# Designing a minibinder against a Methylobacterium ASCH domain

An exposed beta-strand edge offers backbone hydrogen bonds that water can satisfy too. A binder must therefore line up its own backbone while fitting side chains to the surrounding mix of oily and polar groups. This was the problem posed by the target, an ASCH domain-containing protein from Methylobacterium.

Target sequence: MVAYSFKKQFAAPILSGTKAQTIRAERAGKGRHARPGEHVQLYTGMRTKHCRRIGEAPCIAVERVRIILPARRQPPSIVVNTLEGAFVRGATWGVTLDEFARQDGFRDFDEMVAFWRENHPGQDVFSGVLIRWKPLAPADPLDIAGAAP

Starting binder sequence: GKVVVTKNDHPDVIDTTIEQDSETTFDVSLKKVNGEVIVKIKNEKGKLMAEKTVEADGSVTITFTFDDPDSKKYTLGIKNNGMLQLVPFEKQ

Co-folded model of the target and the binder:
Amino acid sequence: MVAYSFKKQFAAPILSGTKAQTIRAERAGKGRHARPGEHVQLYTGMRTKHCRRIGEAPCIAVERVRIILPARRQPPSIVVNTLEGAFVRGATWGVTLDEFARQDGFRDFDEMVAFWRENHPGQDVFSGVLIRWKPLAPADPLDIAGAAP
Amino acid sequence: GKVVVTKNDHPDVIDTTIEQDSETTFDVSLKKVNGEVIVKIKNEKGKLMAEKTVEADGSVTITFTFDDPDSKKYTLGIKNNGMLQLVPFEKQ
Repeated sequence: MVAYSFKKQFAAPILSGTKAQTIRAERAGKGRHARPGEHVQLYTGMRTKHCRRIGEAPCIAVERVRIILPARRQPPSIVVNTLEGAFVRGATWGVTLDEFARQDGFRDFDEMVAFWRENHPGQDVFSGVLIRWKPLAPADPLDIAGAAP
Repeated sequence: GKVVVTKNDHPDVIDTTIEQDSETTFDVSLKKVNGEVIVKIKNEKGKLMAEKTVEADGSVTITFTFDDPDSKKYTLGIKNNGMLQLVPFEKQ
């Protein structure tokens, strides 16, 4: 099992199932990220006395990701490179950037970009790992009925 | 005219140019691509507007035609050799 800590703002979207992925820095040599089939443990405030468990779910995909944040006149973009043993499903392939950002707990891609620029100032490229888990709550039955296979 | 130019020295970033030739016609030019390349265009509502699969040897140019008068924002998805790149663009 691998544990991940989140800012408090992400607890509600994780519980509702609208957020079912996170982007983390690569772990060189000492820690590791989850693997598909392994459970992830989801917390807020993990290193504090206010630590709260959000939940636990099986990991379904792990992908290498880059967030491209150019300083000038080029649009931001996302690059995903599938790690060996990971499965890329429709949740990443074929989505809009706004849908990608919503799956990461943001309102839209502009909000996600602003969050990354604020947290990684002066960094044109963030290289990391995208970890996806089975949503903690099933989607609204009407939403499930509208989803393409 | 050109509506997107994405160029980066990082080996995982596909160099992308999108030129809008008319209200409905877009030329997508890709560099640093080899073998099978799958390209999709989705509008801001998530509707698939166009998709093509082509073979590339270093580069490729693909022409898309679609009519979508009610949308302005799009996502270009490019899949090549285990890499997926998502690039935003707006039509003029």

All structures were computed, and each mutation's effect was inferred from the predicted interface rather than measured.

In the starting model, the binder's last strand paired with the target's edge, joining binder Leu84 and Leu86 through their backbones to target Val80 and Ile78. Binder Ile38, Lys40 and Lys79 gathered around target Trp93, while the binder's first strand and following loop met target Gln74, Pro75, Arg66 and Ile68. Each design below mutated the best binder so far, called the baseline, and was compared with it.

## The first loop and the pairing strand

The variant carrying V13S and E55P had higher predicted affinity than the starting baseline. Binder Val13 had rested against target Ile68, whereas serine only grazed Ile68 and Val79, and binder His10 gained contact with target Val125. Binder position 55 made no lasting contact either way. The loop may have settled differently, but neither mutation could be credited alone. Both were carried forward.

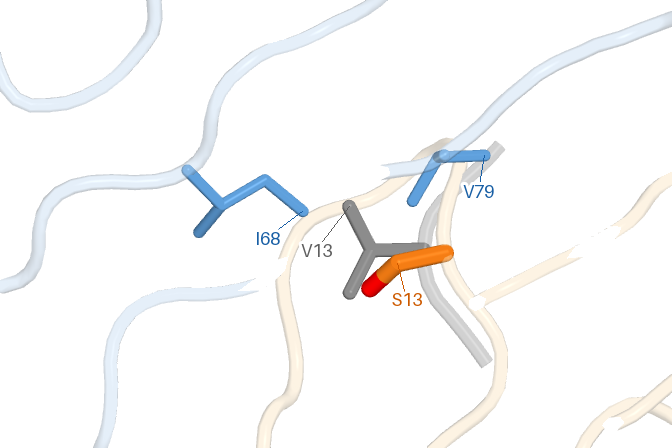
V13S is shown near target Ile68 and Val79, with the old side chain gray, the new one orange and target residues blue. Only one of the repeated predictions is pictured each time, with dashes for its possible hydrogen bonds; the description keeps to bonds found in a majority of the models.

Grafting K73R and L86R onto the baseline greatly loosened its predicted grip. Binder Lys73 had formed a salt bridge with target Asp98, and binder Leu86 had lain against target Leu97. The variant could not be placed reliably. Arginine could in principle preserve the bridge, so a charge in the leucine's nonpolar site was the likelier problem.

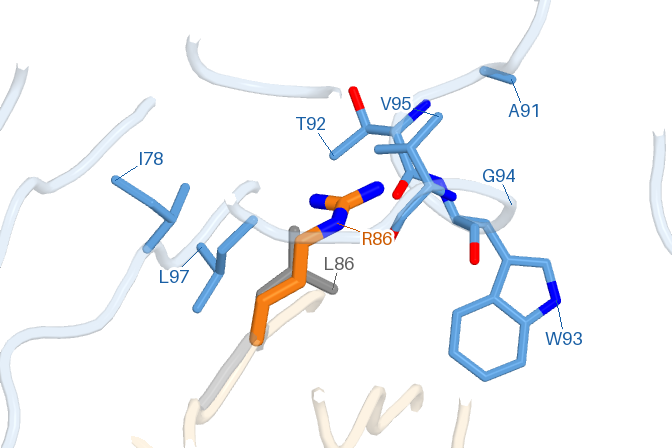
L86R is overlaid on the baseline pose near target Ile78, Trp93, Val95 and Leu97.

With H10N and V87S in place, predicted binding was about the same as for the baseline, which was retained. Binder position 10 traded target Val125 for Ile68, and binder Ser87 hydrogen-bonded to target Ser77, which valine had only brushed. Binder Leu86 reached target Phe100, but binder Lys73 lost its salt bridge. These shifts may have cancelled, or each mattered little.

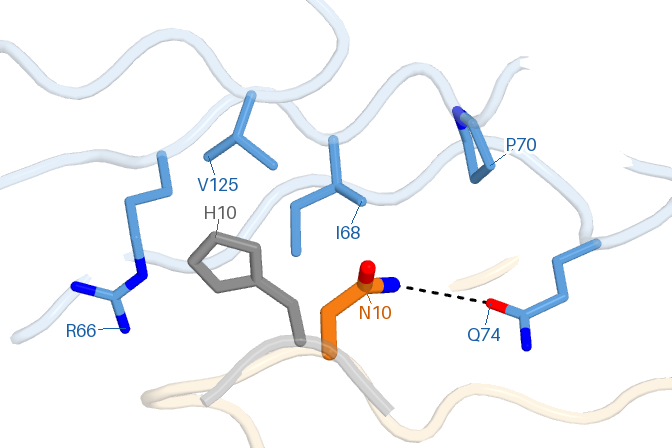
H10N is shown among target Arg66, Ile68, Pro70, Gln74 and Val125.

The design combining K7P and H10D had lower predicted affinity than the baseline. Binder Asp10 formed a salt bridge with target Arg66 in place of histidine's contact with target Val125. Binder Pro7, however, lost the backbone hydrogen bond that lysine had made to target Gln74. Proline lacks an amide hydrogen and restricts the backbone, which may have outweighed the new charge pair.

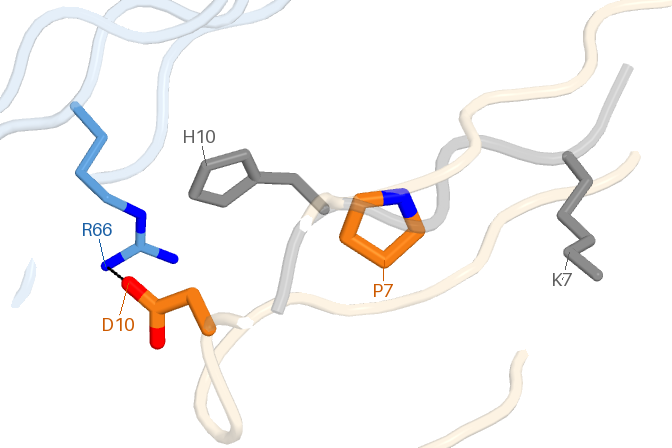
H10D and K7P are shown with target Arg66, with the old binder overlaid on the new pose.

Introducing T75S and V87R loosened the modelled grip considerably. Binder Ser75 kept threonine's hydrogen bond to the backbone of target Leu97 and its contact with target Thr96, but no longer packed against Leu97. Binder Arg87, like valine, only skimmed the target, and binder Lys73 lost its salt bridge. Threonine's methyl group may have mattered, although the arginine could also have been costly.

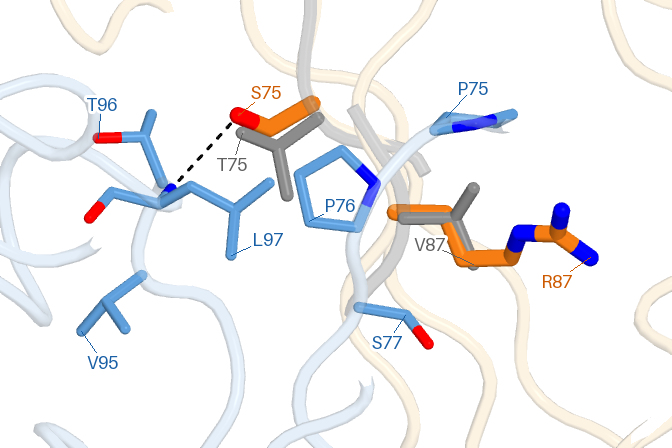
T75S and V87R are shown near target Pro75, Ser77, Thr96 and Leu97.

With N43L and Q85E in place, computed binding was far weaker than for the baseline, and no dependable pose emerged. Binder Asn43 had lightly touched target Thr96, while binder Gln85 had leaned on target Val79. Glutamate resembles glutamine in shape but is harder to strip of water, a possible penalty beside valine. The pair left the cause unresolved.

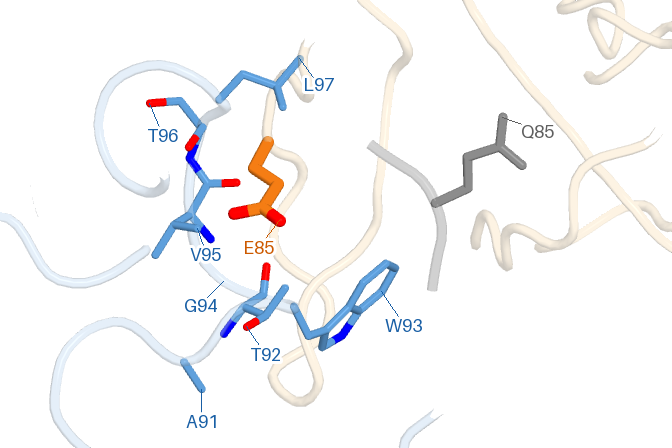
Q85E is overlaid on the baseline pose, with the target stretch from Ala91 to Leu97.

## Around target Pro75, Trp93 and the strand edge

Variant T6Y had predicted affinity similar to the baseline's and was not kept. Binder Thr6 had scarcely reached target Gln74 and Pro75. Tyrosine settled against that proline, as aromatic rings often do, but binder Pro88 lost its own packing there. One contact apparently replaced another.

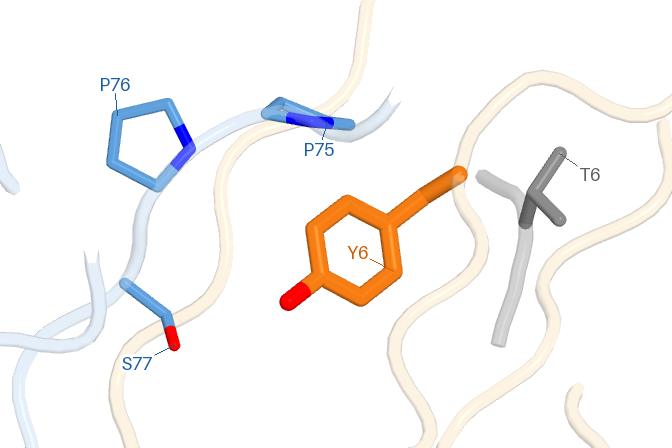
T6Y is shown near target Pro75, Pro76 and Ser77, with the old binder overlaid on the new pose.

Grafting T75N and L84F onto the baseline sharply weakened its predicted hold. Binder Asn75 preserved threonine's contacts. Binder Phe84 kept the strand pairing and the contacts with target Thr92 and Trp93, and added packing against target Val80. Binder Leu86 also gained target Val95 and Phe100. Binder Lys73 lost its salt bridge, but that had happened earlier without a net penalty, so the contacts did not explain the drop.

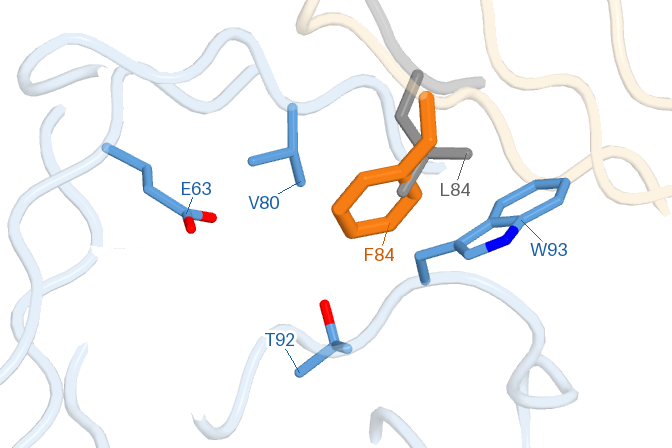
L84F is shown among target Glu63, Val80, Thr92 and Trp93.

With K79F and L86P in place, binding was predicted to be much weaker, and the binder's position became uncertain. Binder Lys79 had lain against target Trp93, and binder Leu86 had paired with the backbone of target Ile78. Proline cannot donate a backbone hydrogen bond and probably disrupted the pairing, though the phenylalanine's effect was not isolated.

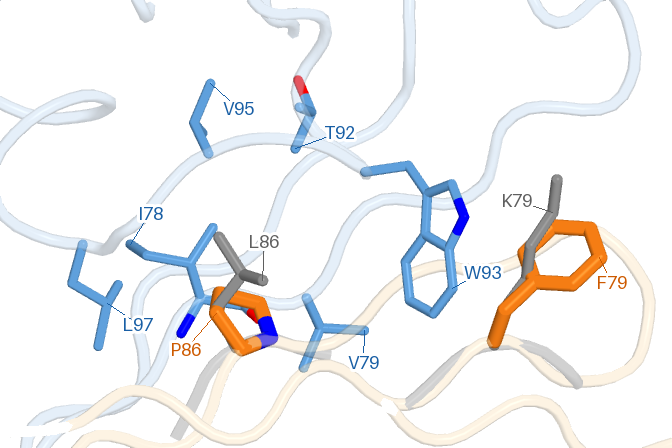
L86P and K79F are overlaid on the baseline pose near target Ile78, Trp93 and Leu97.

The variant with T6V and Q85R had lower computed affinity than the baseline. Binder position 6 remained at the fringe of target Pro75. Binder Arg85 kept glutamine's contact with target Val79 and added a hydrogen bond to target Ser77, leaving no obvious reason for the decline. Both charged replacements for binder Gln85 accompanied losses, tentatively suggesting a preference for a neutral residue.

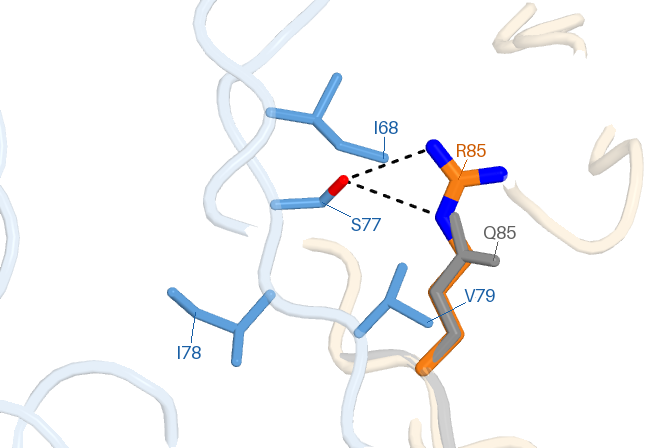
Q85R is shown beside target Ile68, Ser77, Ile78 and Val79.

## The first strand and target Gln74

Adding V3P to the baseline improved its predicted grip. Neither valine nor proline at this position made a persistent target contact, but binder Asp9 gained a backbone hydrogen bond to target Gln74. The benefit was presumably indirect, perhaps through the shape of the first strand and its loop. V3P joined the baseline.

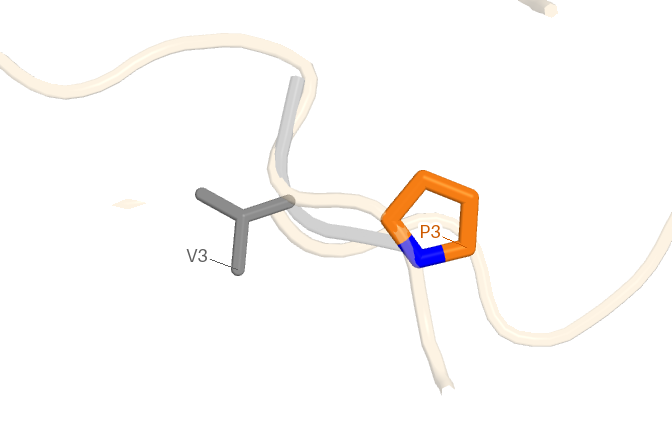
V3P is shown with the old binder overlaid on the new pose and no target residue close enough to draw.

With K7D in place, modelled binding was far weaker than for the new baseline. Binder Lys7 had by now only grazed target Gln74 and Pro75, and aspartate made a backbone hydrogen bond to Gln74. Binder Val5 and Pro11 gained contacts too, but binder Asp9 lost its hydrogen bonds to target Gln74, and binder Asp12 stopped packing against target Arg66. Another negative charge may have rearranged this already acidic segment.

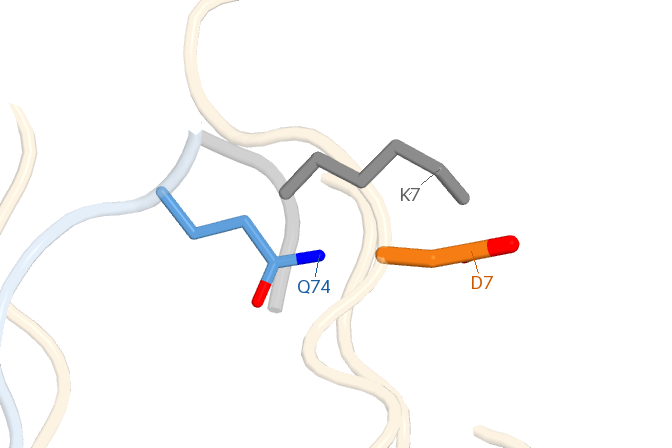
K7D is shown beside target Gln74, with the old binder overlaid on the new pose.

Variant D9L had lower predicted affinity than the baseline. Leucine preserved the backbone hydrogen bond to target Gln74 but could not replace the one made by aspartate's side chain. This loop position seemed better suited to a polar residue.

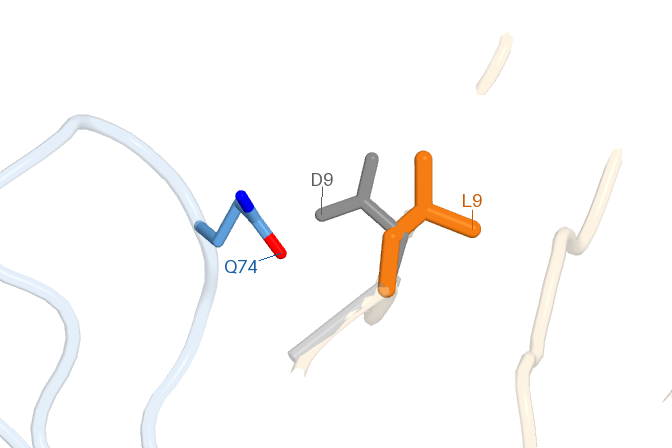
D9L is shown beside target Gln74.

Grafting K7L and T16V onto the baseline tightened its predicted grip. Binder Leu7 packed against target Gln74 and Pro75, which lysine had merely brushed, and binder Val5 also met that proline. Binder Asn8 gave up target Ser77 and took over hydrogen bonding to Gln74 from binder Asp9. Binder position 16 had no steady contact before or after. Leucine plausibly supplied nonpolar surface without proline's backbone restriction or aspartate's charge, although its contribution was not isolated. Both mutations were carried forward.

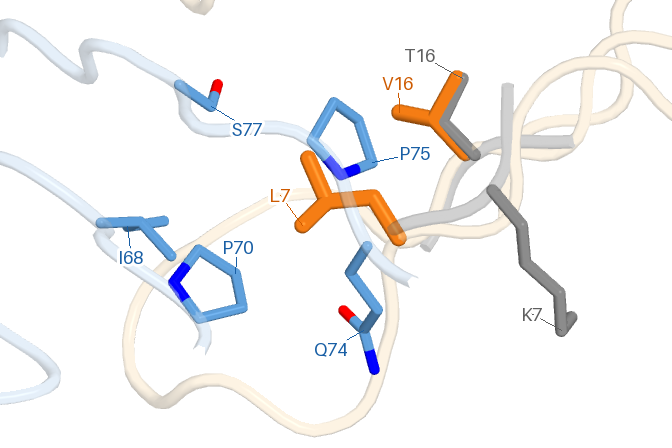
K7L and T16V are shown with target Ile68, Pro70, Gln74, Pro75 and Ser77.

## The target loop around Gly94

With K42E in place, predicted binding was about the same as for the baseline. Binder Lys42 had hydrogen-bonded to the backbone of target Gly94 and rested against Gly94 and Thr96, whereas glutamate only skimmed this loop. Those contacts apparently contributed little on balance. The mutation was not kept.

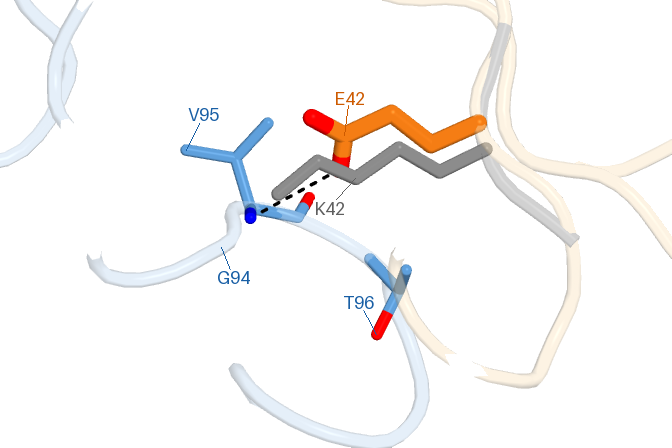
K42E is shown near target Gly94, Val95 and Thr96.

## The interface as a whole

The best design carried V3P, K7L, V13S, T16V and E55P. Its interface was confidently modelled, and its predicted binding was far better than the starting binder's.

Final binder sequence: GKPVVTLNDHPDSIDVTIEQDSETTFDVSLKKVNGEVIVKIKNEKGKLMAEKTVPADGSVTITFTFDDPDSKKYTLGIKNNGMLQLVPFEKQ

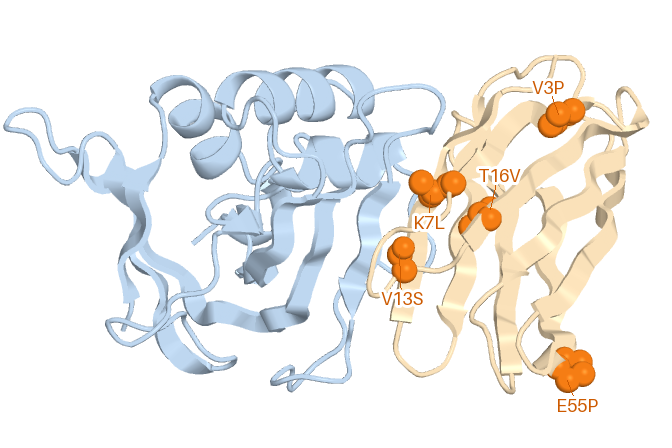
The final complex is shown with the target pale blue, the binder pale orange and side chains that differ from the start as orange spheres.

The predictions favored an intact pairing strand, with binder Leu84 against target Thr92 and Trp93, neutral binder Gln85 over target Val79, and binder Leu86 against target Leu97, supported by binder Thr75. Designs with arginine or proline at binder position 86, a charge at 85, phenylalanine at 84, or serine or asparagine at 75 all fared worse, although each carried a second mutation.

Around target Gln74 and Pro75, the predictions favored proline at binder position 3, a polar residue at 9 and, with less certain individual credit, leucine at 7 and serine at 13. They argued against aspartate, and possibly proline, at binder position 7. Extra contacts alone did not ensure a gain: the favored binder preserved its central strand pairing and combined nonpolar packing on target Pro75 with hydrogen bonds to target Gln74.